# Side-chain replacements in a minibinder against ribonuclease P protein

Target, the ribonuclease P protein component from the Parcubacteria group: MLAKKYRLPVHKIFKIRGRTSGNNYFSVKITGNTLGFNRFGAVIGAKVSKKAVVRNKLRRLIFNTVRQNYKNMESPSGLDVLIIMKPAAVNLSEQEIKNLIIGALQRYVQ

Starting 82-residue minibinder: HLLSISEIAAIIDSMYNKARSELRSIVKSGKYEEVDAAIDSADKELDELAKRTKDKEKFDDLADDFESGAHQAAVDLMLEAQ

Predicted structure:
């Protein structure tokens, strides 16, 4: 799973104020930081699944996808990136979720 | 002295129940900035437990489940409090 240094702390998840992008399956909120590296967060609400085990598995899938497909975490500008899964995503396979996350990283995070 | 993966899993399960109880108390009192400190304290306990495993791969998987689950529990509690 993505190293803890590159994951958003919980308190930052509720304080992110920034550009929102996305699609029918998830939202991406992005704001600058002063750390010199990118950080990623994931929120999977109860409307996606009422089972905490399922939500945790989806959260780990998102972070593993980021780790495997976004190699340059160090950045002079540094970005805090929050991925918010929408209920419609419950109908997607793991591979479809991975492909959508990869596309979002390419489009919004560079 | 090293621990088996089943002994480690039992310890991690106990740590999760304790962490979840502590997170509930913190959120109920509105001290949202203390949530991450509680998770960090649990992570330090995992770091010490990691020194006692015979199977680093299985330990890392259990530790990842714990950390991700504690994060999700904290988010759930904060959403309910809103």
């Amino acid at each position: 799973m993505l190293a803890k240094k590159y994951r958003l702390p919980v308190h930052k998840i509720f304080k992110i104020r920034g550009r929102t992008s996305g699609n029918n399956y998830f939202s991406v909120k992005i704001t600058g930081n002063t750390l010199g590296f990118n950080r990623f967060g994931a929120v999977i609400g109860a409307k996606v699944s009422k089972k905490a085990v399922v939500r945790n598995k989806l959260r780990r899938l998102i972070f593993n996808t980021v780790r495997q497909n976004y190699k340059n975490m160090e950045s002079p500008s540094g970005l805090d990136v929050l991925i918010i899964m929408k209920p419609a995503a419950v109908n997607l396979s793991e591979q479809e979720i991975k492909n959508l996350i990869i596309g979002a990283l390419q489009r919004y995070v560079q | 002295h090293l621990l088996s993966i089943s002994e480690i899993a039992a310890i991690i399960d106990s740590m999760y129940n304790k962490a979840r109880s502590e997170l509930r108390s913190i959120v109920k009192s509105g001290k949202y900035e203390e949530v991450d400190a509680a998770i960090d304290s649990a992570d330090k306990e995992l770091d010490e437990l990691a020194k006692r495993t015979k199977d680093k791969e299985k330990f890392d998987d259990l530790a990842d489940d714990f950390e991700s689950g504690a994060h999700q529990a904290a988010v759930d509690l904060m959403l309910e409090a809103q």

The target's site combined a basic region (Lys4, Arg7, Arg55, Arg59, Arg60) with a largely nonpolar patch (Pro9, Val10, Ile13, Phe14, Val43). The binder faced it with helices 2 and 3. All structures and binding outcomes here were computational predictions, not measurements.

## The acidic face of helices 2 and 3

The first mutant, p.Asp36Glu with p.Ser68Glu, scored below the starting design. Asp36 had hydrogen-bonded to the target's Val10 and His11 backbone, and Ser68 to its Asn56 and Arg59. Longer side chains may not have fitted, but the mutant had no reliable pose to inspect.

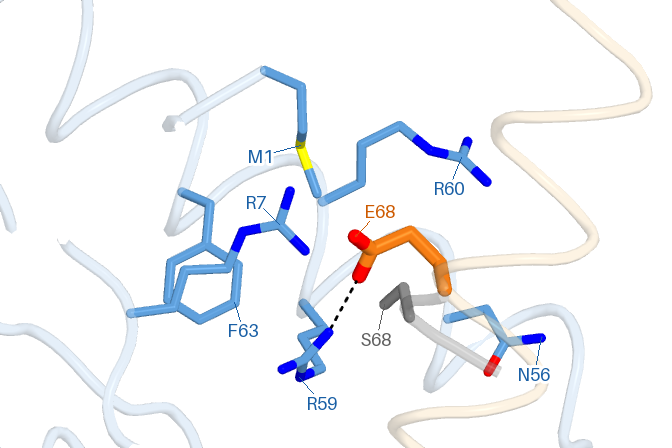
The binder's p.Ser68Glu near target Asn56, Arg59 and Arg60, with the old side chain gray, the new one orange and target residues blue. Dashes in these pictures mark polar contacts in a single prediction; some don't hold up in repeat predictions, and the text doesn't count them.

With p.Glu33Leu and p.Asp64Ile, predicted binding was greatly reduced. The original residues had rested against target His11 and Met1, respectively. Removing acids beside a basic protein may have been costly, though the binder's placement was too uncertain to tell.

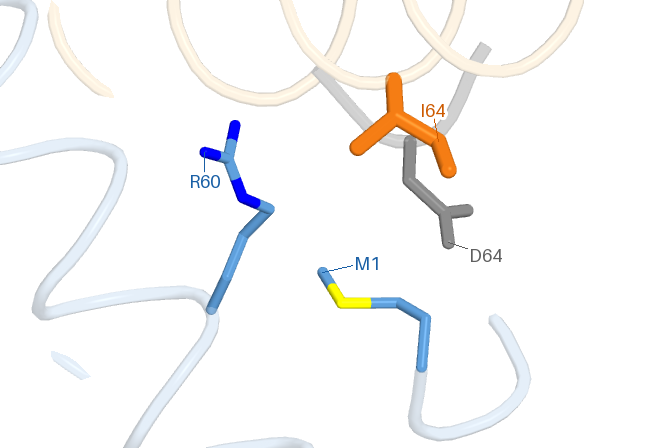
Replacement p.Asp64Ile beside target Met1 and Arg60.

Combining p.His71Glu and p.Leu79Met was computed to be highly favorable, and this mutant became the current lead. His71 had hydrogen-bonded to target Arg59, whereas Glu71 formed salt bridges with Arg7 and Arg59 and still lay against Val10. Flexible Met79 kept leucine's contact with target Phe14 and also reached Val43 and Gly45. Charge pairing and fuller packing could each have helped.

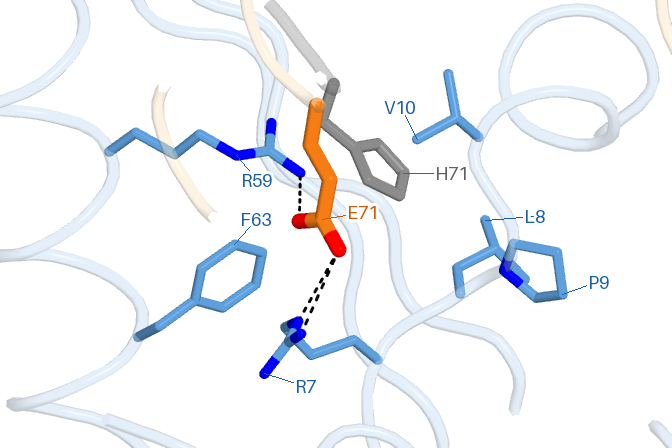
Replacement p.His71Glu among target Arg7, Val10 and Arg59.

## The flanks of the site

Predicted affinity was lower for p.Asp36Asn with p.Asp76Glu. Glu76 preserved the salt bridge to target Arg55, but Asn36 lost the hydrogen bond to the target's His11 backbone. A carboxylate accepts hydrogen bonds through both oxygens, which probably suited this spot better than an amide.

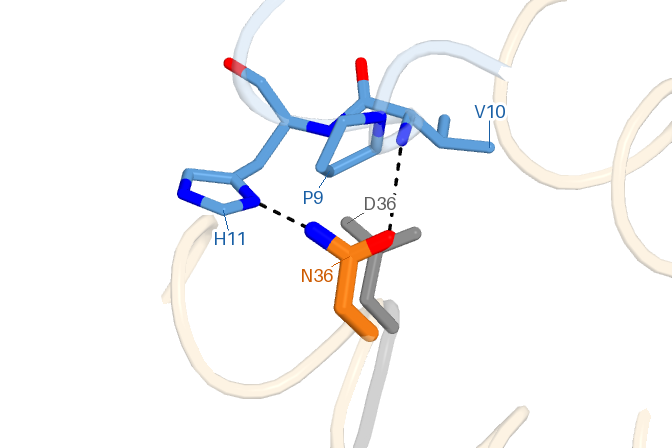
Replacement p.Asp36Asn beside target Pro9, Val10 and His11.

The pair p.Tyr32Trp and p.Asp76Leu left predicted binding essentially unchanged, and neither was kept. Trp32 only grazed target His11, as tyrosine had. Leu76 traded the Arg55 salt bridge for packing against target Gly45 and Arg55, suggesting that this charge pair was replaceable.

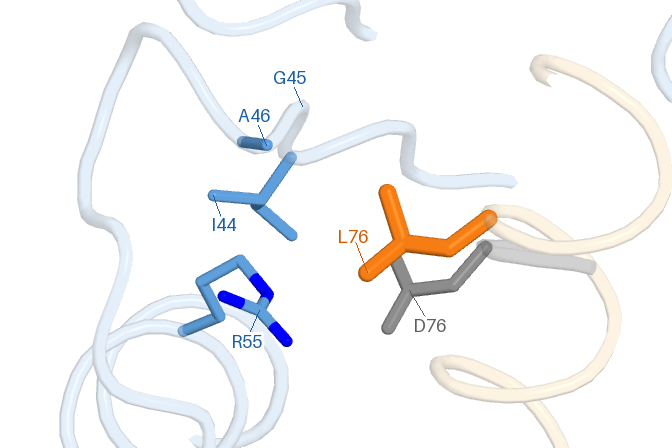
Replacement p.Asp76Leu near target Gly45 and Arg55.

A mutant carrying p.Asp36Ile and p.Asp64Met scored far below the current lead and could not be placed with confidence. Asp36 had bonded to the target backbone at Val10 and His11, and Asp64 at Met1. Nonpolar side chains could not be expected to replace those hydrogen bonds.

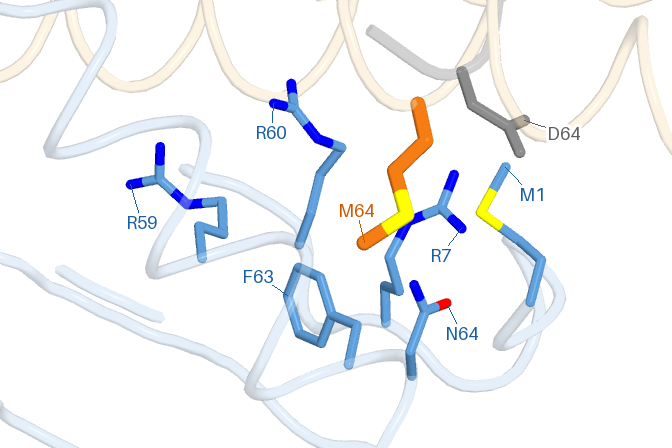
Replacement p.Asp64Met near target Met1, Arg7 and Arg60.

## Around the arginines and Phe14

Together, p.Glu33Ser and p.Glu71Asp were computed to be unfavorable. Ser33 gave up a salt bridge to target Lys15 and most of its contact with His11. Asp71 still paired with target Arg7 and Arg59, so the visible loss lay at position 33, although the shorter acid may also have mattered.

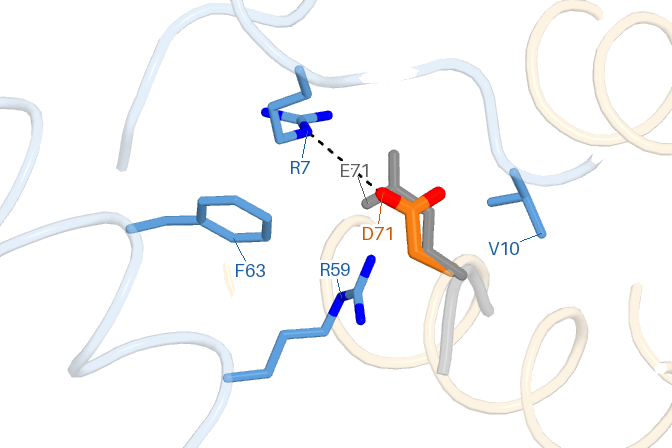
Replacement p.Glu71Asp near target Arg7, Val10 and Arg59.

Predicted binding was reduced by p.Asn17Ala, p.Glu71Gln and p.Met79Leu in combination. Position 17 stayed clear of the target. Neutral Gln71 hydrogen-bonded to target Arg59 but could form no salt bridges, and Leu79 retained only Phe14. Either loss could explain the result.

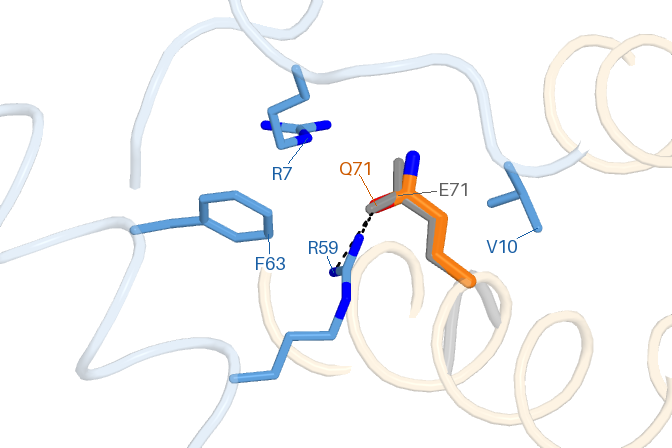
Replacement p.Glu71Gln beside target Arg7, Val10 and Arg59.

The mutant with p.Ile39Gln, p.Asp40Ala and p.Met79Leu scored below the current lead. Gln39, like isoleucine, hardly met the target. Ala40 lost the salt bridge to target Lys4, and Leu79 again fell short of Val43 and Gly45. Helix 2 also lost packing against target Pro9, Val10 and His11, so the cost was probably shared.

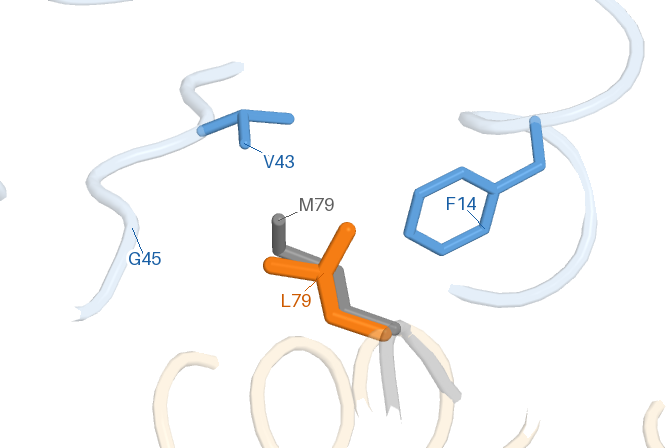
Replacement p.Met79Leu near target Phe14, Val43 and Gly45.

Introducing p.Asp61Glu and p.Ser68Asp was predicted to be severely damaging. Asp68 gained salt bridges to target Arg7, Arg59 and Arg60 but lost serine's hydrogen bond to Asn56. Meanwhile Glu61 let go of target Arg60, Asp65 of Asn56, and Glu67 of Arg7. The added acid may have competed with its neighbors for the same arginines.

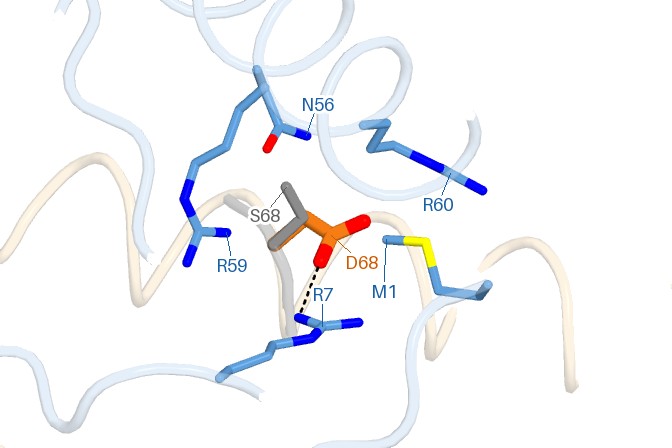
Replacement p.Ser68Asp among target Arg7, Asn56, Arg59 and Arg60.

## Helix 3 along the target's strand and helix

For p.Gln72Ala with p.Gln82Tyr, predicted affinity was lower. Gln72 had hydrogen-bonded to the target's Ile44 backbone and leaned on Arg55, while alanine merely brushed Arg59. Tyr82 found no lasting partner, making the missing Gln72 amide the likelier cause.

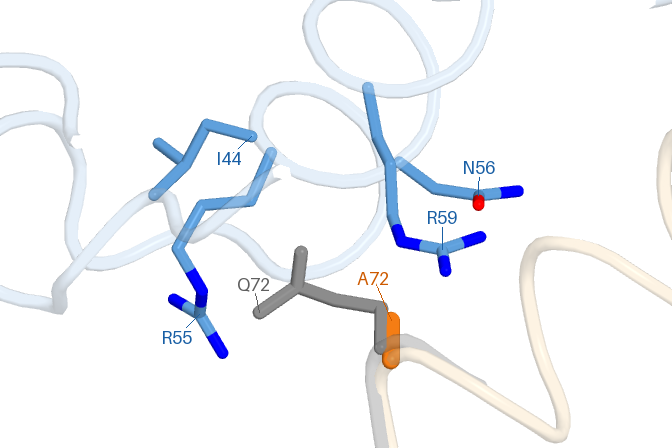
Replacement p.Gln72Ala near target Ile44, Arg55 and Arg59.

The combination of p.Asp36Asn, p.Asp65Ile and p.Val75Gly scored far below the current lead. Asn36 lost all of aspartate's hydrogen bonds, and Ile65 exchanged a salt bridge with target Arg60 for packing. Gly75 gave up contact with target Val43, and glycine also tends to destabilize helices.

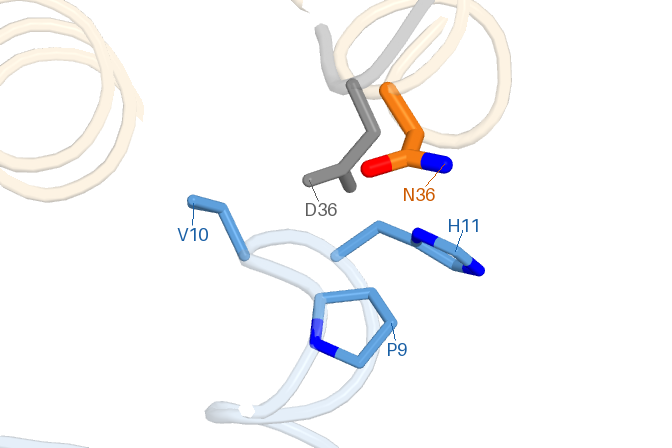
Replacement p.Asp36Asn next to target Pro9, Val10 and His11.

Predicted binding was improved by p.Asp65Val with p.Val75Gln, which made the new current lead. Val65 packed against target Arg60 and kept its backbone bond to Asn56, losing aspartate's side-chain bonds. Where Val75 had touched target Val43, Gln75 lay against Val10 and Ile13 and hydrogen-bonded to Arg59 and the Ala42 backbone. Its length and polar tip plausibly outweighed the losses, which included Asp61's salt bridge to target Arg60.

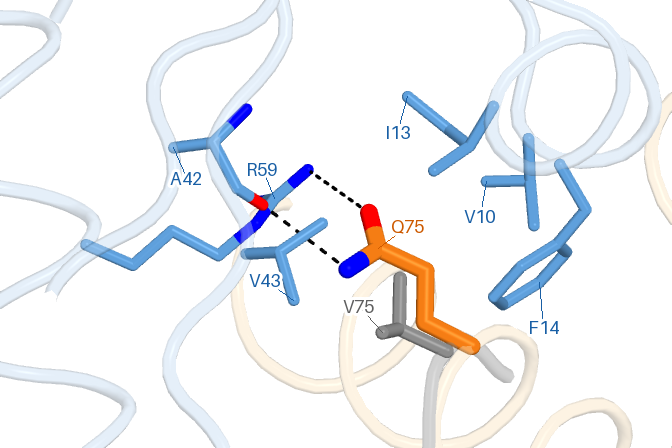
Replacement p.Val75Gln among target Val10, Ile13, Ala42 and Arg59.

Together, p.Glu67Val, p.Gln72Leu and p.Gln75Asp were computed to be strongly unfavorable. No dependable pose emerged. In the current lead, Glu67 paired with target Arg7, Gln72 bonded to the Ala52 and Asn56 backbone, and Gln75 to that of Ala42. Valine and leucine lack polar tips, and aspartate cannot donate glutamine's hydrogen bonds.

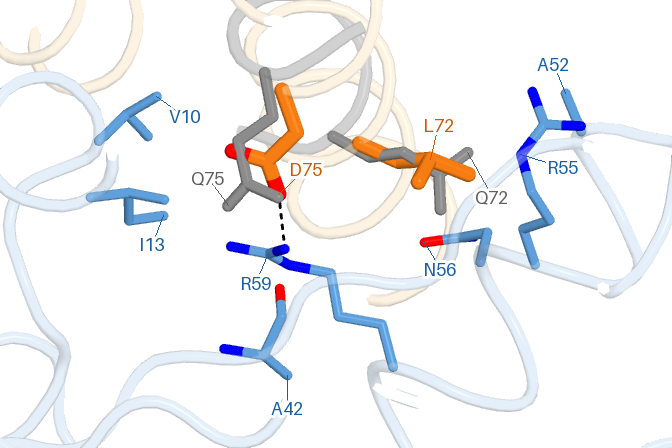
Replacements p.Gln72Leu and p.Gln75Asp near target Ala42, Ala52, Asn56 and Arg59.

## The rim and the center

The set p.Tyr32Ile, p.Asp43Asn and p.Gln82Met was predicted to be advantageous and became the current lead. Ile32 settled against target His11, which tyrosine had only skimmed, and Met82 reached Phe14, where glutamine had made no steady contact. This packing apparently offset the salt bridges lost between binder position 43 and target Lys4, and between binder Glu33 and target Lys15.

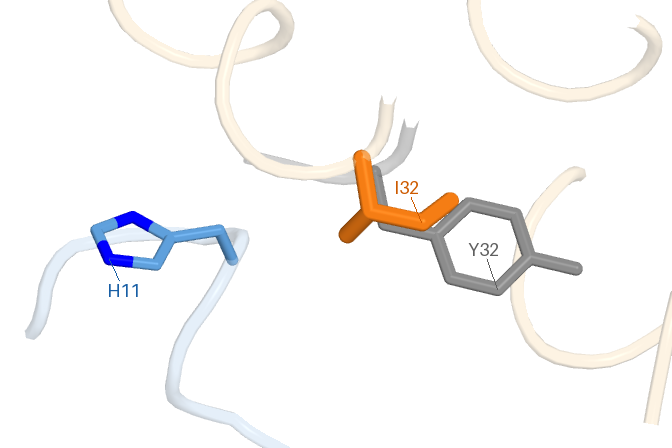
Replacement p.Tyr32Ile beside target His11.

With p.Val65Asp and p.Glu71Asp, predicted affinity was lower. Asp65 regained its side-chain bonds to target Asn56 and Arg60, and Asp71 kept glutamate's partners, so the contacts did not explain the drop. Both mutants containing Asp71 fell behind, hinting that length mattered, but it was never tested alone.

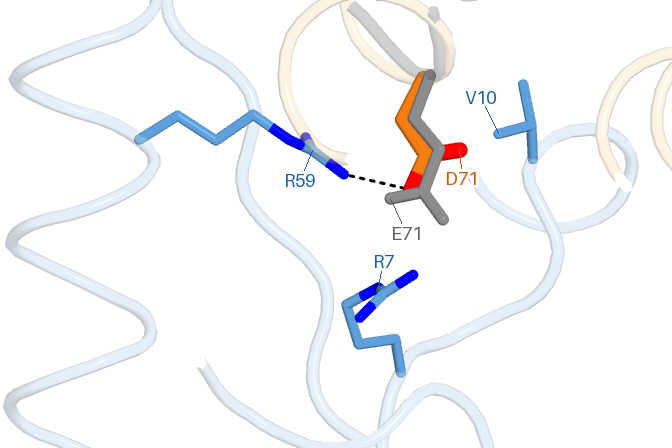
Replacement p.Glu71Asp among target Arg7, Val10 and Arg59.

## What the target favored

The best design carried p.Tyr32Ile, p.Asp43Asn, p.Asp65Val, p.His71Glu, p.Val75Gln, p.Leu79Met and p.Gln82Met. It scored far above the start, with a confidently modelled interface.

Final sequence: HLLSISEIAAIIDSMYNKARSELRSIVKSGKIEEVDAAIDSANKELDELAKRTKDKEKFDDLADVFESGAEQAAQDLMMEAM

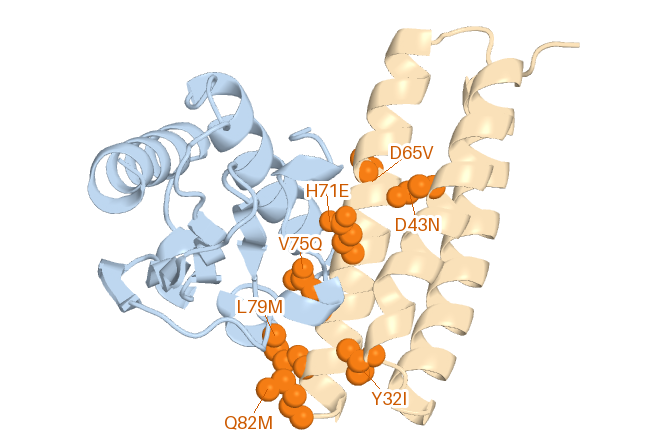
The final complex, with the target pale blue, the binder pale orange and side chains that differ from the start as orange spheres.

Because replacements always came in groups, preferences at single positions remained inferences. The predictions favored Asp36 against the target's Val10 and His11 backbone, Glu71 between its Arg7 and Arg59, and a small, neutral Ser68 beside its Asn56. They also favored glutamines at binder positions 72 and 75, long enough to bond to the target backbone. Nonpolar side chains suited the rim, with Ile32 on target His11 and Met78, Met79 and Met82 around Phe14. The binder retained acids at 40, 64 and 67, while those at 43, 65 and 76 appeared dispensable.

The predictions argued against replacing Asp36, making position 64 nonpolar, shortening or neutralizing Glu71, stripping the amides from 72 and 75, and crowding another acid into position 68. Even on this basic target, they favored well-placed charges supported by backbone hydrogen bonds and packing over simply adding salt bridges.